The surface this antibody covers is a stretch of β-sheet and the adjoining loops on the fatty acid-binding protein of the mite Lepidoglyphus destructor. Valines lie among lysines and acidic residues on the strands, and a tyrosine sits at the start of a highly charged loop.

Target sequence: MANIAGQYKLDKSENFDQFLDKLGVGFLVKTAAKTVKPTLEVAVDGDTYIFRSLSTFKNTEIKFKLGEEFEEDRADGKRVKTVIVKDGDNKFVQTQYGDKEVKVVREFKGDEVEVTASVDGVTSVRPYKRA

The starting binder is an Fv, with VH and VL each numbered sequentially: VH: QVQLQESGPGLVAPSQSLSITCTVSGFSASEYRHNWVRQPPGKGLEWLGMIYASGTPEYNSALKSRLSISKDNSKSQVFLKMNSLHTDDTARYYCARKFRPRMDYWGQGTTVTVSS VL: DIVLTQSPASLSASVGETVTITCRASGNIYILLAWYQQKQGKSPQLLVYYSSSLADGVPSRFSGSGSGTQYSLKINSLQPDDFGSYYCQHLQDSSTFGGGTKLEIK

In silico complex, binder last:
Amino acid sequence: MANIAGQYKLDKSENFDQFLDKLGVGFLVKTAAKTVKPTLEVAVDGDTYIFRSLSTFKNTEIKFKLGEEFEEDRADGKRVKTVIVKDGDNKFVQTQYGDKEVKVVREFKGDEVEVTASVDGVTSVRPYKRA
Amino acid sequence: QVQLQESGPGLVAPSQSLSITCTVSGFSASEYRHNWVRQPPGKGLEWLGMIYASGTPEYNSALKSRLSISKDNSKSQVFLKMNSLHTDDTARYYCARKFRPRMDYWGQGTTVTVSS
Amino acid sequence: DIVLTQSPASLSASVGETVTITCRASGNIYILLAWYQQKQGKSPQLLVYYSSSLADGVPSRFSGSGSGTQYSLKINSLQPDDFGSYYCQHLQDSSTFGGGTKLEIK
């Protein structure tokens, strides 16, 4: 089993502005999110996962157990109910429920985590590499 | 005990409208999403749409122009309306509670026959 | 939109046998799949969610598996009460059902 804990720096960003537009993010938030290169920090504490997105614009954190519902703030300003399940050994499938269903898949590939976000048929792909 | 019960007209003429009420008990209707699913005789399940806890509906895209889903939380009721009926709309109609995307509780269903 | 294709459309089996029913998705659904059982004249009942998690009260002779585009429901040691129709469902807000599999007594 590969240890997923550590830090990953955003490497590339494909179609992210179209994803943010479809999600309904305002101009200022969209501009900041497109400009920064966040670091994804992953920690595992027993059955609890901690994912942090660290940047000069905004730091966010989610703590979760697989299959258990939790609440988080979404980039469109809405507070949403979320469940994260694990697909095999290396994929985390996050579903944010609300007036829009957003899916974020994080696939850990050793020195890379590929983050695929989708809403209403619009998909963004953003690989991160180990820092 | 979680219960959902559908109440509908039974027999409806073509071109008219169908109205079905789902009455729920044993849980807070305001905290769950509710779905409508139908099953024509001898055929499979077809999702019609849902209503979010907020009252916002979503519909099967093929049927969207004929469907309306609403609710009254104070009466613990969810409503389905379908316009412009034809004989292909003959089916058993179910309401179901959606809980963390699965439909964990279903009503018994009500049969609607569209015939002249 | 994701299309679910179930196979077989029907099968016959005897009490005590083991059967497997499959559900194939037109694209990756990331284990977001449920299985339902429907006995003749009754409403559907949830059996499995997230590909392999059993719903409360479901006997352990039922098991689900699969990932990506290919999923299965296995029923060990069939009982008389297991005969009926089985449906898979993509676990999303705009739900999609498979066409169903009818399991009949031989």
């Amino acid at each position: 089993m590969a240890n997923i804990a550590g830090q990953y720096k955003l490497d590339k960003s494909e179609n992210f502005d179209q994803f943010l537009d479809k999600l309904g993010v305002g101009f200022l938030v969209k501009t900041a999110a497109k400009t920064v290169k966040p670091t994804l920090e992953v920690a595992v504490d027993g059955d609890t996962y901690i994912f942090r997105s660290l940047s000069t614009f905004k730091n966010t954190e989610i703590k979760f157990k697989l299959g258990e519902e939790f609440e988080e703030d979404r980039a469109d300003g809405k507070r949403v109910k979320t469940v994260i399940v694990k697909d095999g050994d290396n994929k985390f499938v996050q579903t944010q429920y609300g007036d829009k269903e957003v899916k974020v898949v994080r696939e850990f590939k050793g020195d890379e985590v590929e983050v695929t976000a989708s809403v209403d048929g619009v998909t963004s792909v953003r690989p991160y590499k180990r820092a | 005990q979680v219960q959902l019960q559908e109440s509908g007209p039974g027999l409806v003429a073509p071109s008219q409208s169908l109205s079905i009420t789902c009455t729920v008990s044993g849980f807070s209707a305001s905290e769950y999403r509710h779905n409508w699913v139908r099953q024509p005789p001898g055929k499979g399940l077809e999702w019609l749409g849902m209503i979010y806890a907020s009252g916002t509906p979503e519909y099967n895209s093929a049927l969207k122009s004929r469907l309306s889903i609403s609710k009254d939380n104070s009466k613990s009721q969810v409503f389905l309306k379908m316009n412009s009926l034809h004989t292909d709309d003959t089916a058993r109609y179910y309401c179901a509670r959606k809980f963390r995307p699965r439909m964990d509780y279903w009503g018994q269903g009500t049969t609607v026959t569209v015939s002249s | 939109d994701i299309v679910l294709t179930q196979s077989p459309a029907s099968l016959s089996a005897s009490v005590g046998e083991t059967v497997t029913i499959t559900c194939r998705a037109s694209g990756n659904i990331y284990i977001l799949l449920a299985w339902y059982q429907q006995k003749q004249g009754k409403s559907p009942q949830l059996l499995v969610y997230y590909s392999s998690s059993l719903a409360d009260g479901v006997p352990s002779r039922f098991s689900g598996s699969g990932s990506g585009t290919q999923y299965s429901l296995k029923i060990n040691s069939l009982q008389p009460d297991d005969f009926g129709s089985y449906y898979c469902q993509h676990l999303q807000d705009s739900s999609t059902f498979g066409g169903g599999t009818k399991l009949e007594i031989k």

All structures here are predicted, and every verdict on binding is computed from them rather than measured. Each candidate adds a mutation to the best design so far, the incumbent, and is compared with it. Residues labelled VH or VL belong to the binder, and the others to the target.

VH R100N, in CDR-H3, scores far below the starting design. The arginine packs against Glu69 and forms a salt bridge with it, whereas the asparagine variant cannot be placed on the target with confidence. A short, neutral side chain probably lacks the reach and charge this contact needs.

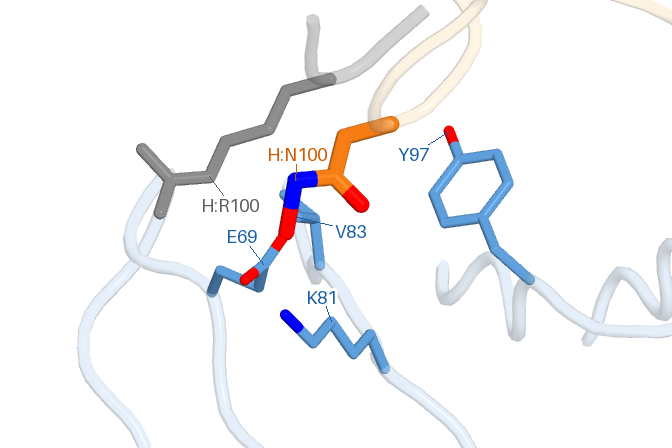
VH R100N near Glu69, Lys81, Val83 and Tyr97, with the old side chain in gray, the new one in orange and target residues in blue. Here and below, any dashes link polar atoms that lie close in one sampled model; only those that persist from model to model count as bonds in the text.

VL Y50A, in CDR-L2, brings a large predicted loss. The tyrosine rests on Val85, and with alanine no reliable binding mode emerges. A methyl group presumably leaves bare the nonpolar surface that the ring covers.

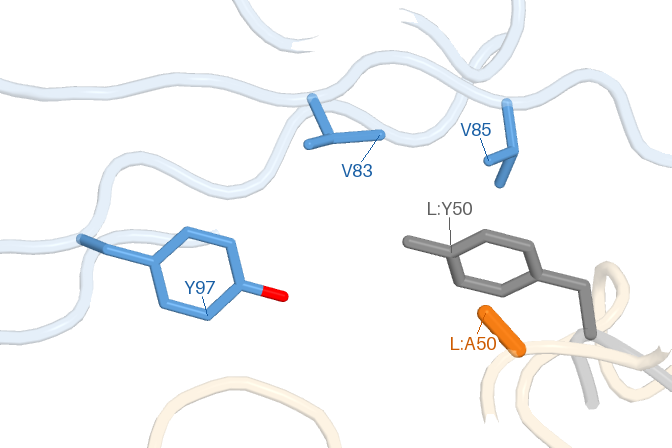
VL Y50A beside Val83, Val85 and Tyr97.

VL Y30K, in CDR-L1, is predicted to bind much more weakly. The ring lies across Val93 and Val105, and the lysine variant's position is uncertain. A flexible cation seems a poor cover for two valines, particularly with Lys91 and Lys103 nearby.

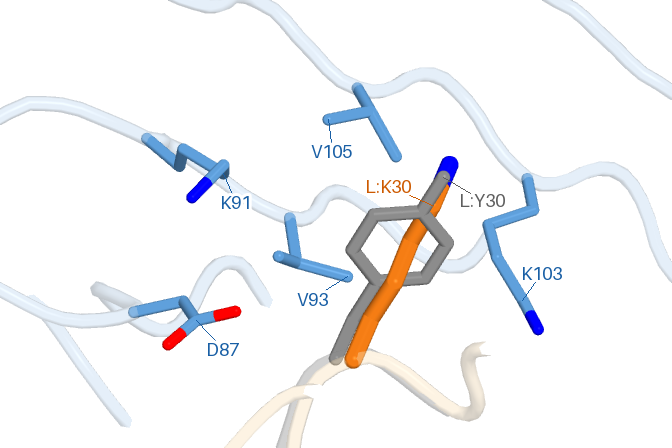
VL Y30K, laid onto the earlier design's pose, with Lys91, Val93, Lys103 and Val105.

Next door, VL I31E is a far poorer predicted binder. Isoleucine packs against Val85 and Asp87, while glutamate yields no trustworthy complex. Its carboxylate would sit between a nonpolar residue and another negative charge, which may be costly on both sides.

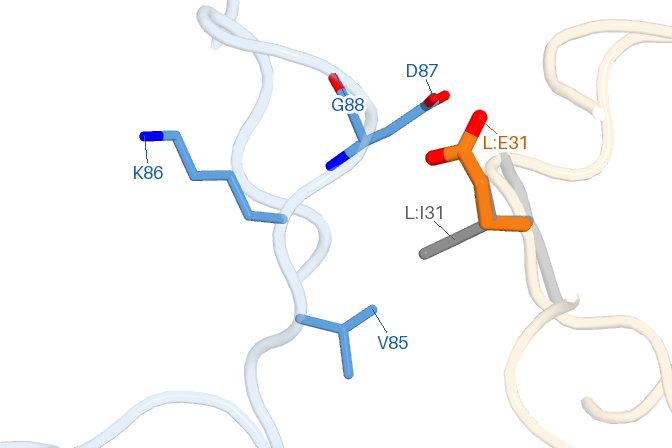
VL I31E, laid onto the earlier design's pose, with Val85, Lys86 and Asp87.

VL Y30F is predicted to impair binding, though less than lysine does. Phenylalanine keeps a ring that could cover Val93 and Val105, yet the docking is again uncertain. The hydroxyl appears to matter, although the starting contacts show no hydrogen bond to explain why.

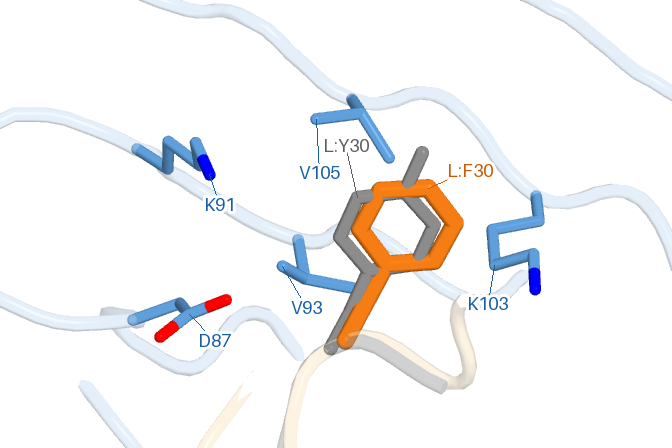
VL Y30F among Lys91, Val93, Lys103 and Val105.

With VL I31M, the candidate scores well below the incumbent. The isoleucine's fit against Val85 and Asp87 gives way to an unresolved arrangement. Methionine is nonpolar, so charge cannot be the whole story here: like glutamate, it is longer and lacks branching near the backbone.

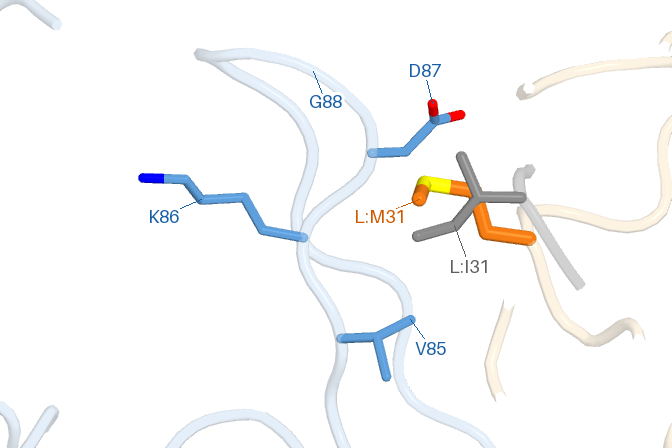
VL I31M next to Val85, Lys86 and Asp87.

VH Y52R, in CDR-H2, is predicted to bind more tightly and becomes the incumbent. Tyrosine packs on Gly98 and hydrogen-bonds to its backbone, and arginine makes the same kinds of contact with Asp99. A long, positive hydrogen-bond donor plausibly suits this acidic loop. Elsewhere, VL Tyr50 gains a hydrogen bond to Tyr97, while VH Arg33 stops packing against that ring.

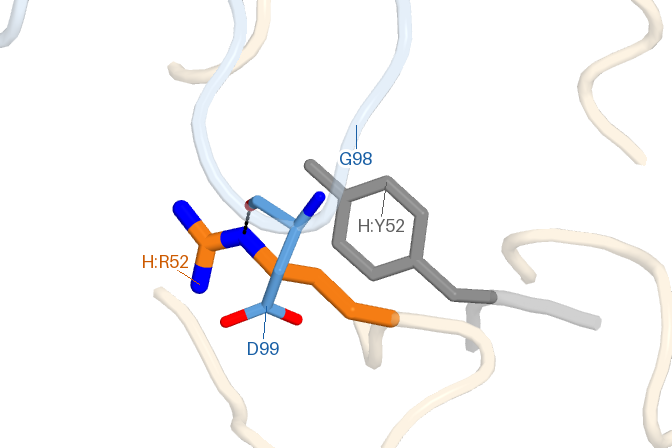
VH Y52R at Gly98 and Asp99.

VH P101D, in CDR-H3, gives a large predicted gain and is carried forward with Y52R. Proline only packs on Tyr97, whereas aspartate both packs and forms a hydrogen bond, apparently outweighing its nearness to the like-charged Glu101. VH Arg33 now meets Glu101, and VH Arg100 touches Val83 and moves clear of Lys81. VL Tyr50 loses its bond to Tyr97, and VL Asp93 its packing on Glu101. With so much shifting, the new hydrogen bond may be only part of the reason.

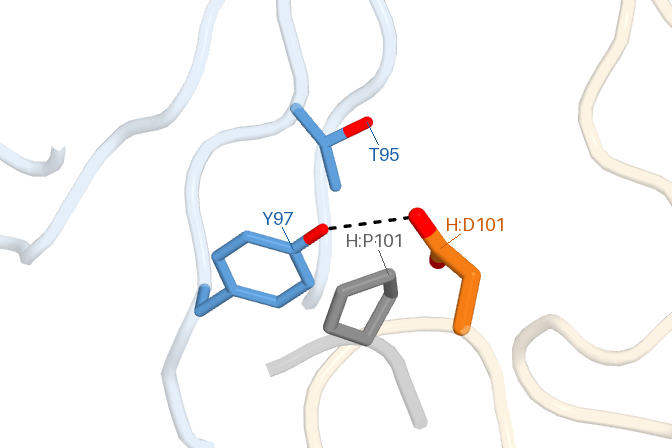
VH P101D with Thr95 and Tyr97.

VL Y50L is predicted to impair binding severely. Where tyrosine sits against Val85, leucine hardly reaches it. Taken with the alanine result, this suggests that the position needs the length and breadth of a ring, beyond mere hydrophobicity.

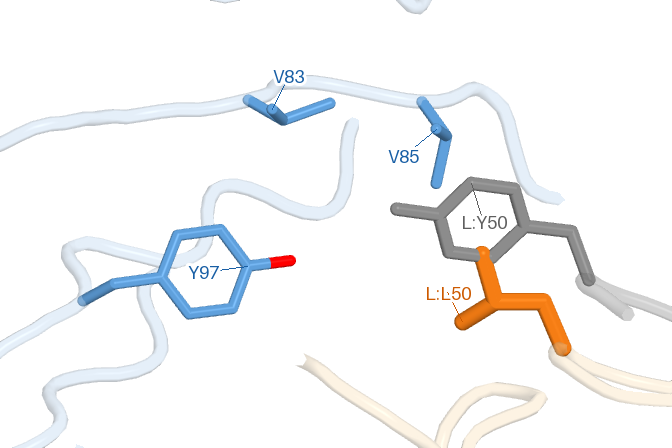
VL Y50L facing Val83, Val85 and Tyr97.

VL Y30R scores far below the incumbent. By now the tyrosine covers Lys91 as well as Val93 and Val105, and the arginine variant has no dependable placement. Both cations fare worse than phenylalanine, consistent with a patch that prefers an uncharged aromatic side chain.

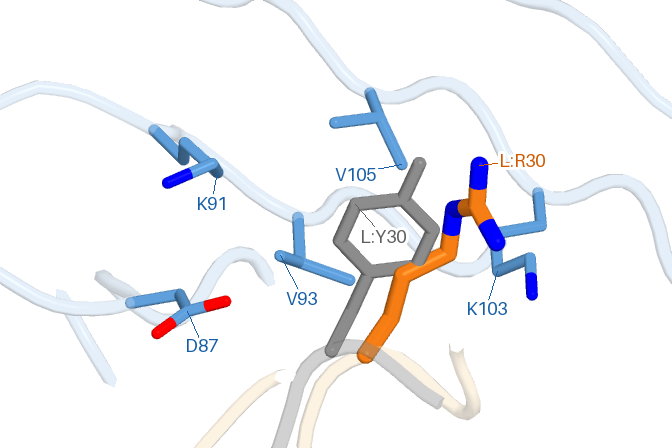
VL Y30R, laid onto the earlier design's pose, with Lys91, Val93, Lys103 and Val105.

VL D93Q, in CDR-L3, leaves predicted binding essentially unchanged, so the incumbent stays. Aspartate lies near two like charges, Glu101 and Asp120. Glutamine removes that charge, packs on Asp120 and hydrogen-bonds to its backbone, and VH Ser54 adds a backbone hydrogen bond to Asp99. These favorable-looking contacts do not explain the flat result.

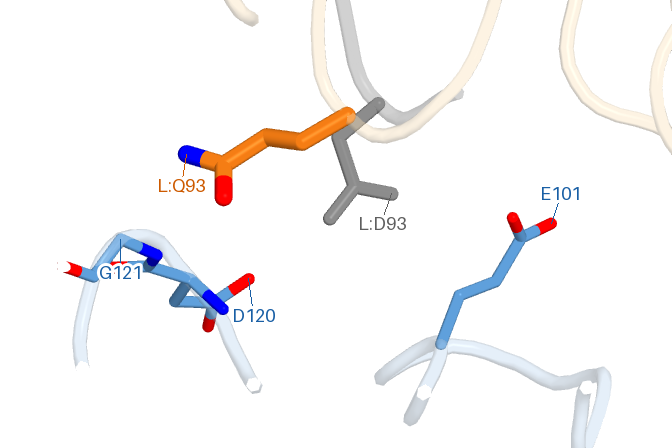
VL D93Q near Glu101, Asp120 and Gly121.

VL I31V is a better predicted binder and takes over as the incumbent. Valine keeps the packing on Val85 and Asp87 with one carbon fewer. VL Tyr50 now also reaches Val83 and regains its hydrogen bond to Tyr97, while VH Arg100 leaves Val83 and VH Ser54 bonds to Asp99 through the backbone. Given the glutamate and methionine results, a compact, β-branched residue probably lets its neighbors settle more closely.

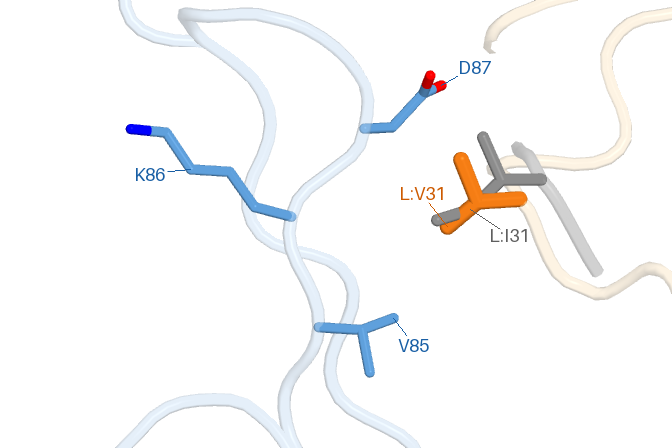
VL I31V against Val85, Lys86 and Asp87.

VL L32V, also in CDR-L1, is a predicted loss. Leucine only grazes Val85, Val93 and Lys103, and valine retains just the faint contact with Lys103. Although VH Arg100 returns to Val83, VL Val31 comes off Val85 and VH Arg52 loses a salt bridge with Asp120. The leucine may act as a spacer that positions other residues.

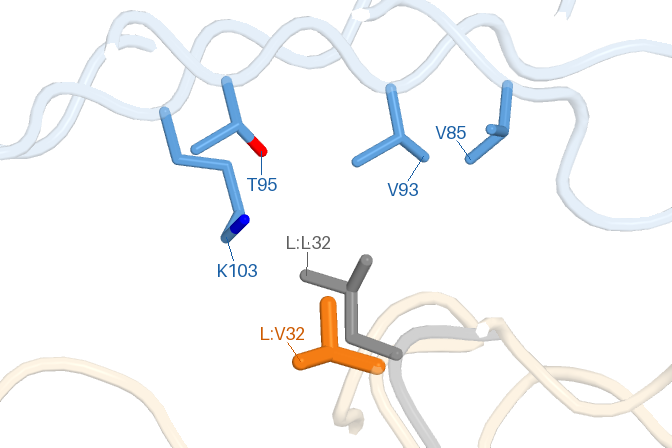
VL L32V with Val85, Val93, Thr95 and Lys103.

VH R33H, in CDR-H1, is predicted to bind more weakly. Arginine hydrogen-bonds to the Asp99 backbone, packs on Glu101 and forms a salt bridge with it. Histidine, shorter and mostly neutral, offers only a hydrogen bond to the Gly98 backbone, and the bridge from VH Arg52 to Asp120 also disappears. New packing by VH Arg100 on Val83 and VL Tyr30 on Lys103 apparently cannot compensate.

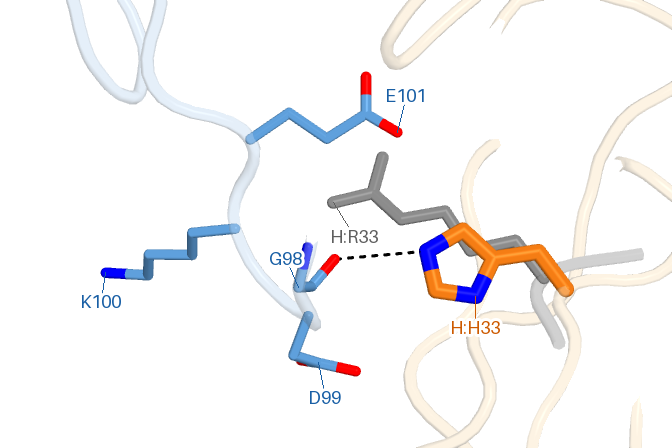
VH R33H along Gly98, Asp99, Lys100 and Glu101.

VL L32R scores below the incumbent. Arginine trades the leucine's light contacts for a salt bridge with Glu101, but VH Arg33 loses both its bridge and its packing there. VH Arg100 picks up Lys81, and VL Tyr30 picks up Lys103. The two arginines seem to compete for one carboxylate and, as with valine, replacing the leucine disturbs contacts elsewhere.

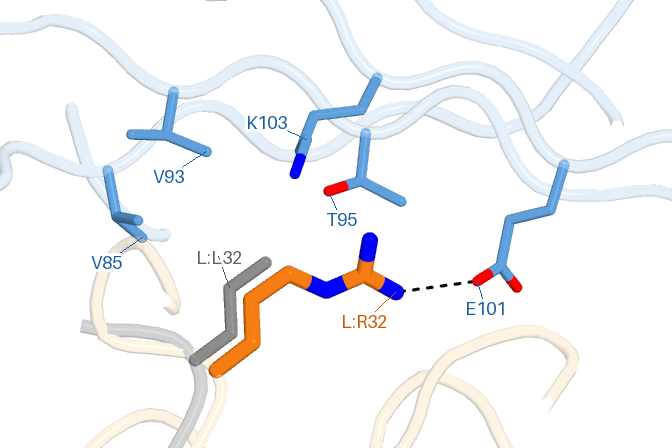
VL L32R with Val85, Val93, Glu101 and Lys103.

The best design overall carries VH Y52R, VH P101D and VL I31V. It scores far above the start, and its interface is predicted with confidence.

Final sequence: VH: QVQLQESGPGLVAPSQSLSITCTVSGFSASEYRHNWVRQPPGKGLEWLGMIRASGTPEYNSALKSRLSISKDNSKSQVFLKMNSLHTDDTARYYCARKFRDRMDYWGQGTTVTVSS VL: DIVLTQSPASLSASVGETVTITCRASGNIYVLLAWYQQKQGKSPQLLVYYSSSLADGVPSRFSGSGSGTQYSLKINSLQPDDFGSYYCQHLQDSSTFGGGTKLEIK

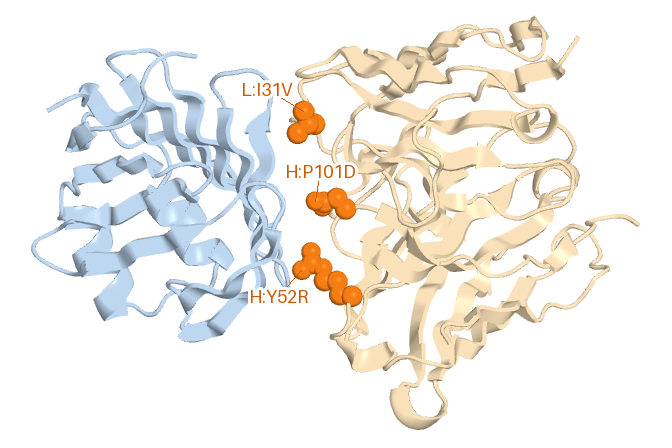
The final complex, with the target in pale blue, the binder in pale orange and the side chains that differ from the start as orange spheres.

On the target's strands, the predictions favor uncharged side chains of the right shape: tyrosine at VL 30 over Lys91, Val93 and Val105, tyrosine at VL 50 over Val83 and Val85, a compact valine at VL 31 and leucine at VL 32. Toward the acidic residues they favor long, positive side chains from VH, with Arg100 meeting Glu69, Arg33 and the untested Lys98 meeting Glu101, and Arg52 reaching Asp99 and Asp120. Tyr97 is best served, among the options tried, by a hydrogen-bonding aspartate at VH 101.

The models argue against replacing either VL tyrosine, putting charged or longer residues at VL 30 and VL 31 respectively, shortening the VH arginines at 33 and 100, or adding a rival for Glu101 at VL 32. VL 93 accepts aspartate and glutamine about equally, so removing a nearby like charge does not by itself improve predicted binding.